# Designing a minibinder against 7,8-dihydroneopterin aldolase

The chosen site on 7,8-dihydroneopterin aldolase from Flavobacteriales posed a problem of mixed chemistry. Aliphatic side chains and prolines lay among charged residues and loops rich in polar groups. Covering nonpolar surface is generally favorable, but burying a polar group costs it its water, so a binder had to balance packing against hydrogen bonding.

Target sequence: MGIVKVTDLLVYGYHGCLKEEAVIGSEYLINIKAWTNIEKAAASDSLADAVDYVLLSDIAKNEMKKRANLLENVVERIITESFKACANIKKLKVCLAKLNPPTNSDAKSVSVSLTRKSK

Starting binder, 78 residues: SAEKEAEKLIAYYFRQEKKGLVPKKHKRVFHKYYKQYKKYLKEAKKGDEEAKRILKVLRIFLRSIIRQVKREVAKRNQ

Predicted structure:
Amino acid sequence: MGIVKVTDLLVYGYHGCLKEEAVIGSEYLINIKAWTNIEKAAASDSLADAVDYVLLSDIAKNEMKKRANLLENVVERIITESFKACANIKKLKVCLAKLNPPTNSDAKSVSVSLTRKSK
Amino acid sequence: SAEKEAEKLIAYYFRQEKKGLVPKKHKRVFHKYYKQYKKYLKEAKKGDEEAKRILKVLRIFLRSIIRQVKREVAKRNQ
């Protein structure tokens, strides 16, 4: 068992409950951690036996293009689409952080994280 | 006023940028919002009501990023 990661994927997005957020936008960081059998892929040197981090990154970028009110909605879609696209994932953690959120607080970011095991 | 406060914060930002004190990531974000700010300020002056609503919220976005810059500058001046 091993891990494939996508670290600090920077994506500009328009999520949020304020309708003006659909015009203004924010920077987001996405972190993906996928648990998989590294030994099989290492032995075969075949992408078919691996978790493709380019594919995970593309899925995350594509779901970020679909505006949502809640970050939970976006994270759920990224997880669902990742499992559909890659059978080799045994467990997946996705964290989506909105950077410099438009609040009166001094928070550097607000984030949602979800971890799911394959069924 | 909210407009007067925003202009003071923007002036502060440019002073720090001129001194080279703004991290690259914050500079990128600020300039994205500032470009929008200039656009909607121009449209609001022409009486565009939607531009006035966007500008009001955009000042909150600018305040947020400029406060992040203030914290970074304070760390360097300790």
């Amino acid at each position: 068992m091993g891990i494939v990661k996508v670290t600090d994927l920077l994506v500009y997005g328009y999520h949020g409950c304020l309708k003006e957020e659909a015009v203004i936008g924010s920077e987001y960081l996405i972190n993906i951690k996928a648990w998989t059998n590294i030994e099989k892929a290492a032995a075969s040197d075949s992408l078919a036996d691996a978790v493709d981090y380019v594919l995970l990154s593309d899925i995350a970028k594509n779901e970020m293009k679909k505006r949502a009110n809640l970050l939970e909605n976006v994270v759920e879609r990224i997880i669902t689409e990742s499992f559909k696209a890659c059978a080799n994932i045994k467990k997946l953690k996705v964290c989506l952080a909105k950077l410099n959120p438009p609040t009166n607080s001094d928070a550097k970011s607000v984030s949602v994280s979800l971890t799911r095991k394959s069924k | 006023s909210a407009e007067k406060e925003a202009e003071k914060l923007i002036a502060y930002y440019f002073r720090q940028e001129k001194k080279g004190l703004v991290p690259k990531k914050h500079k990128r974000v600020f300039h994205k919002y500032y470009k929008q700010y200039k656009k909607y300020l121009k449209e609001a002056k022409k009486g565009d009501e939607e531009a006035k609503r966007i500008l009001k919220v955009l000042r909150i976005f600018l305040r947020s990023i400029i406060r992040q810059v203030k914290r970074e500058v304070a760390k360097r001046n300790q």

All structures and outcomes here were computed, and none was measured. Each mutant was built on the running best and compared with it. Mutations were always in the binder, whose second and third helices faced the target.

## 1. Position 68

The first mutant carried asparagine in place of Gln68, a helix 3 residue that hydrogen-bonded to the backbone of target Ala107. Predicted binding was about the same, and the starting design remained the running best. The shorter amide bonded to target Asn100 instead, so one polar contact seemed to compensate for another.

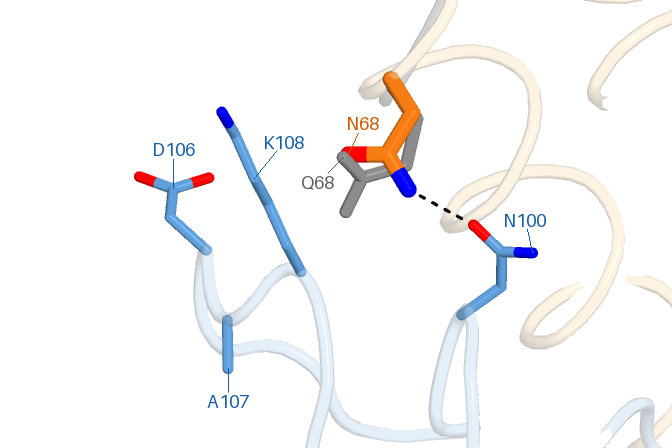
Asparagine in place of Gln68 near target Asn100 and Ala107, with the old side chain gray, the new one orange and target residues blue. The close-ups each come from a single predicted structure, whose polar contacts are dashed; the text goes by what most predictions agree on, which may be fewer bonds.

## 2. Position 61

Tryptophan was put in place of Phe61, which packed from helix 3 against target Glu21, Ile24 and Pro102. This mutant was predicted to bind far worse and was dropped. The indole reached the same partners, but binder Ile60, Ser64 and Gln68 lost contacts with target Pro102, Pro101 and Ala107, respectively. The larger ring probably held the helix away from that loop.

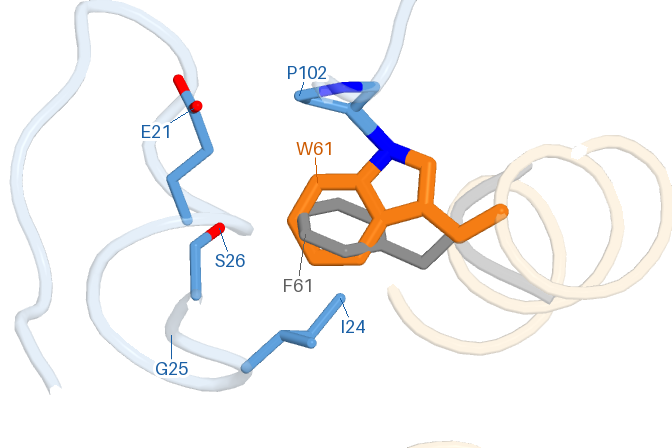
Tryptophan in place of Phe61, with target Glu21, Ile24 and Pro102.

## 3. Position 33

On helix 2, Tyr33 lay against target Ile24 and hydrogen-bonded to the backbone of Gly25. With leucine in its place, the design was predicted to bind worse and was set aside. Leucine only grazed target Ile24 and Asn100, apparently lacking both the reach to pack well and a donor for the hydrogen bond.

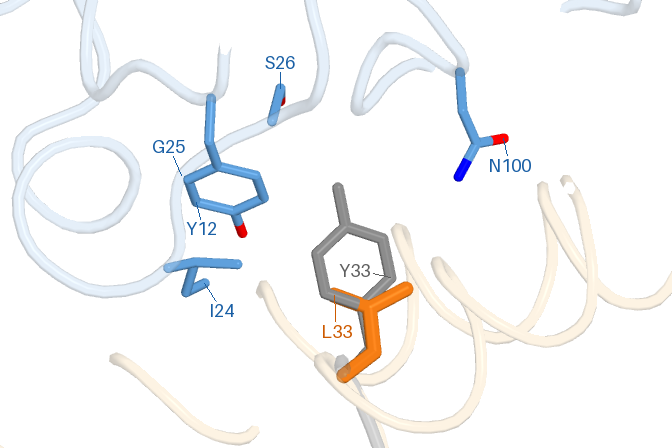
Leucine in place of Tyr33, with target Ile24, Gly25 and Asn100.

## 4. Positions 33, 36, 40 and 72

This mutant combined lysine in place of Tyr33, arginine in place of Gln36, valine in place of Tyr40 and tyrosine in place of Glu72. Tyr33 had contacted target Ile24 and Gly25, Gln36 had packed on Ile24 and bonded to its backbone, Tyr40 had rested on Val23, and Glu72 had brushed Lys108.

Predicted binding was far worse, and none was kept. Lys33 preserved the tyrosine's contacts and added a hydrogen bond to target Tyr12. Arg36 left Ile24 for the backbone of Val23, while Val40 and Tyr72 found no stable partner. Placing charges beside a nonpolar patch may have been costly, but no single mutation could be blamed.

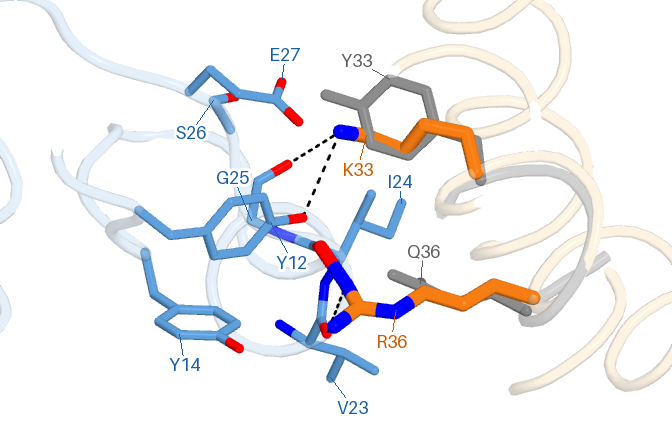
Lysine in place of Tyr33 and arginine in place of Gln36, with target Tyr12, Val23, Ile24 and Gly25.

## 5. Position 53

Asparagine went in place of Arg53, a helix 3 residue that only skimmed target Glu20. The prediction was for worse binding, so arginine stayed. Asparagine skimmed Glu20 too, and binder Gln68 lost its bond to target Ala107. These contacts explained little, though longer-range attraction between arginine and glutamate might have mattered.

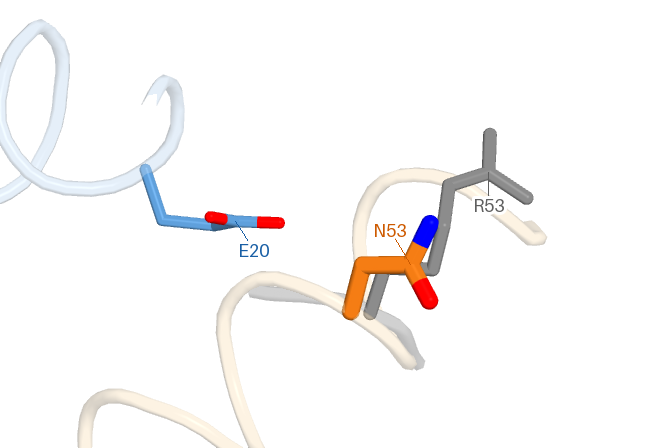
Asparagine in place of Arg53, with target Glu20.

## 6. Position 61

Next came arginine in place of Phe61, the ring that lay against target Glu21, Ile24 and Pro102. The mutant was predicted to bind far worse and was discarded. No reliable binding arrangement emerged, so its contacts could not be read. The broad guanidinium group may have fitted poorly in this confined space.

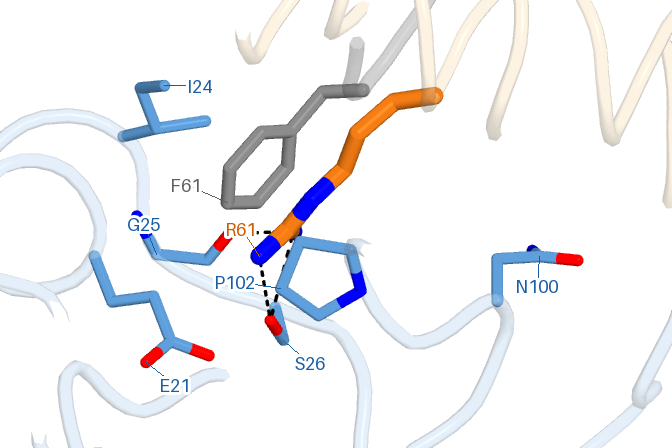
Arginine in place of Phe61, with target Glu21, Ile24 and Pro102.

## 7. Positions 54, 60, 63 and 68

Helix 3 received tyrosine in place of Ile54, tryptophan in place of Ile60, histidine in place of Arg63 and glutamate in place of Gln68. Ile54 had packed on target Val23 and Ile24, and Ile60 on Pro102. Arg63 had grazed Asn104, and Gln68 had bonded to the Ala107 backbone.

Far worse binding was predicted, and the set was rejected. The binder could not be placed with confidence. Crowding by the large rings was plausible, as was repulsion between Glu68 and target Asp106, but neither was tested alone.

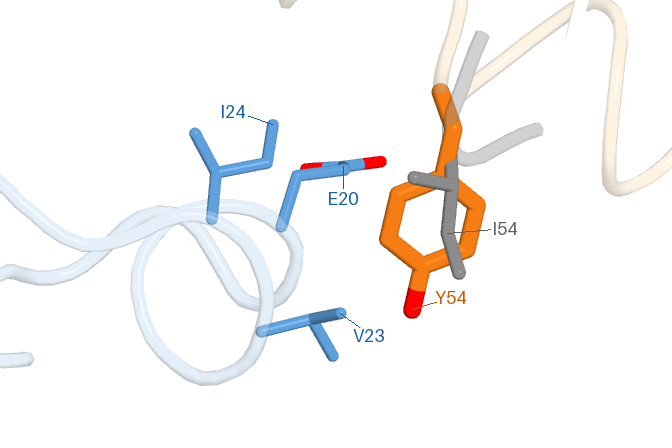
Tyrosine in place of Ile54, with target Glu20, Val23 and Ile24.

## 8. Position 40

Leucine was tried in place of Tyr40, which leaned from helix 2 onto target Val23. This design was predicted to bind better and became the running best. Leu40 made no lasting target contact, although binder Arg53 now packed against target Lys19. The contacts gave no clear reason for the gain. Perhaps leucine let the binder's helices settle more favorably.

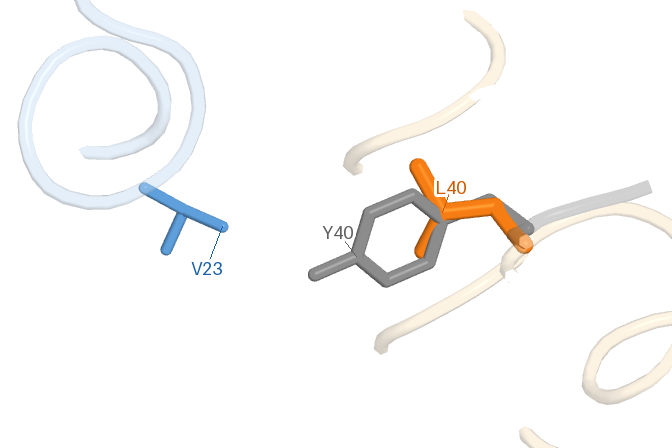
Leucine in place of Tyr40, with target Val23.

## 9. Position 54

Ile54 packed against target Val23 and Ile24. Methionine in its place gave a mutant predicted to bind worse, which was not retained. Met54 kept those partners and reached Glu20, but contacts shifted elsewhere: binder Arg53 left target Lys19, Ser64 lost a bond to the Asn100 backbone, and Arg71 approached the like charge of Lys108. The longer side chain may have nudged the whole helix.

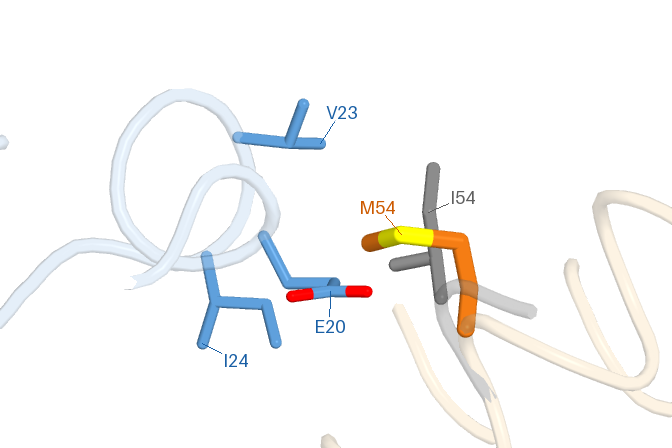
Methionine in place of Ile54, with target Glu20, Val23 and Ile24.

## 10. Position 32

Isoleucine was placed on helix 2 in place of Lys32, which lay against target Tyr12. Predicted binding hardly moved, and the running best stood. Isoleucine packed on the same ring, suggesting that lysine had contributed mainly through its hydrocarbon chain.

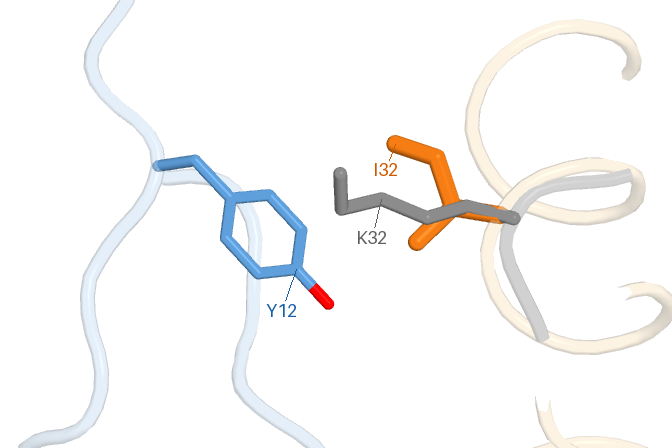
Isoleucine in place of Lys32, with target Tyr12.

## 11. Position 36

This mutant had methionine in place of Gln36, which packed on target Ile24 and hydrogen-bonded to its backbone. Better binding was predicted, and Met36 joined Leu40 in the running best. Methionine gave up the bond but kept the packing. A flexible nonpolar chain probably suited Ile24 better than an amide that was costly to strip of water.

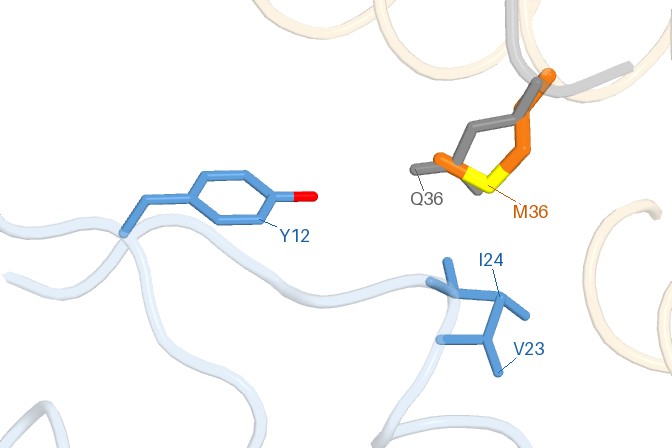
Methionine in place of Gln36, with target Tyr12, Val23 and Ile24.

## 12. Positions 32, 61, 63 and 65

The mutations here were arginine in place of Lys32, lysine in place of Phe61, lysine in place of Arg63 and valine in place of Ile65. Lys32 had packed on target Tyr12, Phe61 on Glu21, Ile24 and Pro102, and Ile65 on Asn100. Arg63 had no regular partner.

The combination was predicted to bind better, and all four mutations entered the running best. Arg32 stayed on target Tyr12 and hydrogen-bonded to Tyr14. Lys61 packed on Ile24 and Pro102 while bonding to Ser26 and the Asn100 backbone. Val65 still touched Asn100, and Lys63 remained unengaged. Binder Ser64 exchanged its bond to the target's Pro101 backbone for one to Asn100.

Lysine's slender chain may have satisfied both nonpolar and polar neighbors where the bulkier arginine could not. The credit nevertheless belonged to the set as a whole.

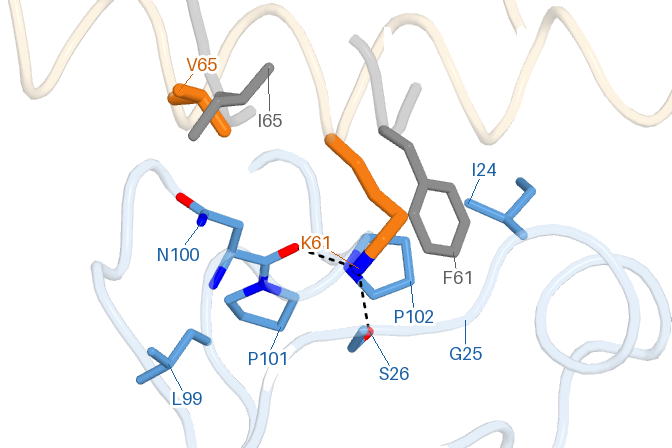
Lysine in place of Phe61 and valine in place of Ile65, with target Ile24, Ser26, Asn100 and Pro102.

## 13. Position 28

Aspartate was introduced in place of Arg28, which formed a salt bridge from helix 2 to target Glu27. The mutant was predicted to bind about as well, and the running best was unchanged. Asp28 held no target contact. The bridge seemed to be worth little, as often happens when water competes for the charges.

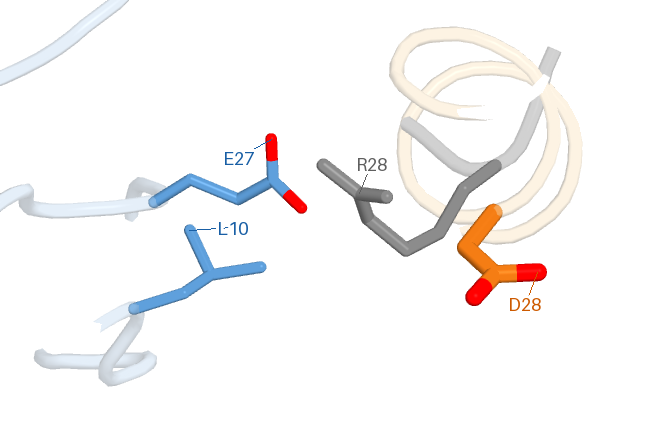
Aspartate in place of Arg28, with target Leu10 and Glu27.

## 14. Positions 32, 61, 65 and 69

This mutant had lysine in place of Arg32, phenylalanine in place of Lys61, isoleucine in place of Val65 and isoleucine in place of Val69. Arg32 had contacted target Tyr12 and Tyr14, Lys61 had engaged Ile24, Ser26, Asn100 and Pro102, and Val65 had touched Asn100. Val69 had no persistent target contact.

It was predicted to bind worse and was abandoned. The restored residues resumed their earlier packing, but the hydrogen bonds from positions 32 and 61 vanished, as did the newer bond from binder Ser64 to target Asn100. Ile69 found no partner. This supported the value of Arg32, Lys61 and Val65 as a group, without separating them or excluding a cost from Ile69.

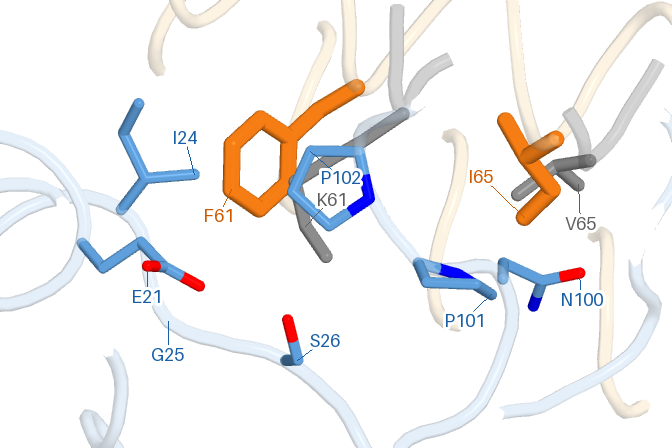
Phenylalanine in place of Lys61 and isoleucine in place of Val65, with target Ile24, Ser26, Asn100 and Pro102.

## 15. Position 54

Valine went in place of Ile54, which by now packed on target Glu20, Val23 and Ile24. No real change in binding was predicted, and isoleucine was retained. Valine lost Val23 but kept the others. Together with the methionine result, this suggested a preference for a compact, branched side chain.

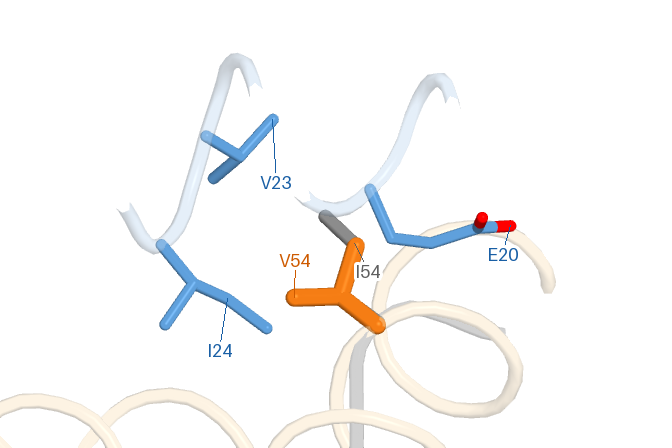
Valine in place of Ile54, with target Glu20, Val23 and Ile24.

## 16. Position 60

Ile60 rested on target Pro102 and Asn104. With valine in its place, predicted binding stayed level, and the mutation was not carried forward. Valine kept Pro102 and traded Asn104 for Thr103, so the smaller side chain apparently covered the proline well enough.

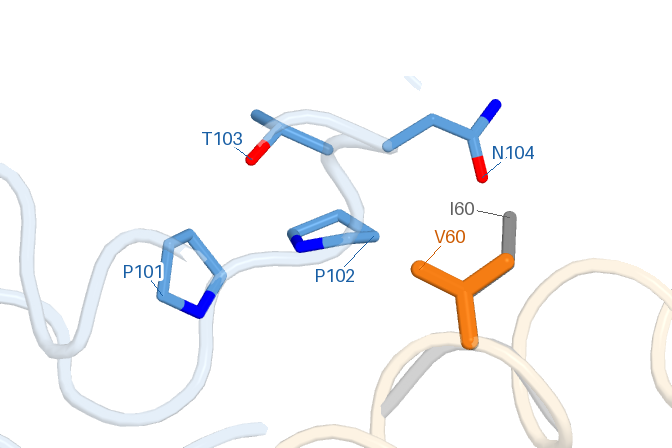
Valine in place of Ile60, with target Pro102, Thr103 and Asn104.

## 17. Position 28

Leucine was tested in place of Arg28, the salt-bridge partner of target Glu27. Predicted binding was essentially unchanged, and arginine stayed. Like aspartate, leucine made no sustained contact, reinforcing the inference that this position contributed little.

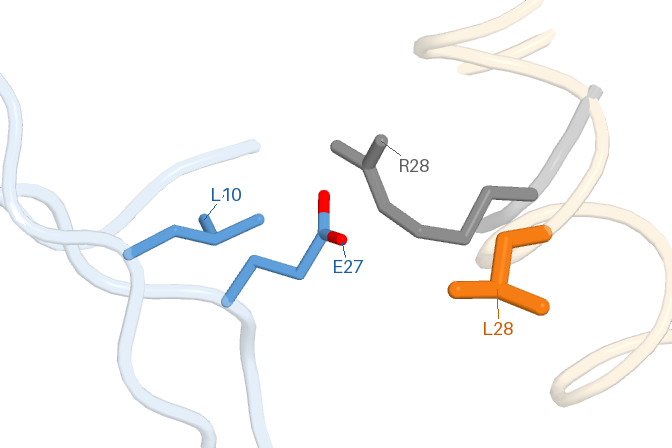
Leucine in place of Arg28, with target Leu10 and Glu27.

## The final design and what the target favored

The best design was mutant 12, which differed from the start by Arg32, Met36, Leu40, Lys61, Lys63 and Val65. It was predicted to bind far better than the starting design, and its interface was modelled with confidence.

Final sequence: SAEKEAEKLIAYYFRQEKKGLVPKKHKRVFHRYYKMYKKLLKEAKKGDEEAKRILKVLRIKLKSVIRQVKREVAKRNQ

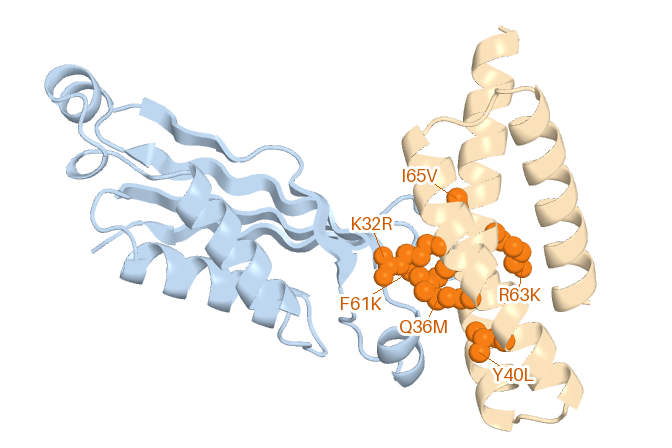
The final complex, with the target pale blue, the binder pale orange and side chains that differ from the start as orange spheres.

The predictions favored close coverage of target Ile24, supplied by binder Tyr33, Met36, Ile54, Val57, Leu58 and Lys61. They preferred tyrosine to leucine at 33, methionine to glutamine at 36, and a compact branched residue at 54. Just off the interface, leucine was preferred to tyrosine at 40 and arginine to asparagine at 53, for unclear reasons.

At the target loop around Asn100 and Pro102, the predictions favored modest aliphatic residues at binder positions 57, 60 and 65, alongside hydrogen bonds from Lys61, Ser64 and Gln68. Lys61 and Val65 were supported only in combination with Arg32, which engaged target Tyr12 and Tyr14. The salt bridge from binder Arg28 appeared dispensable, and that from Arg71 to target Asp106 went untested.

The changes to avoid, on these predictions, were mainly added bulk or length on the contact face of helix 3, particularly tryptophan or arginine at 61 and methionine at 54.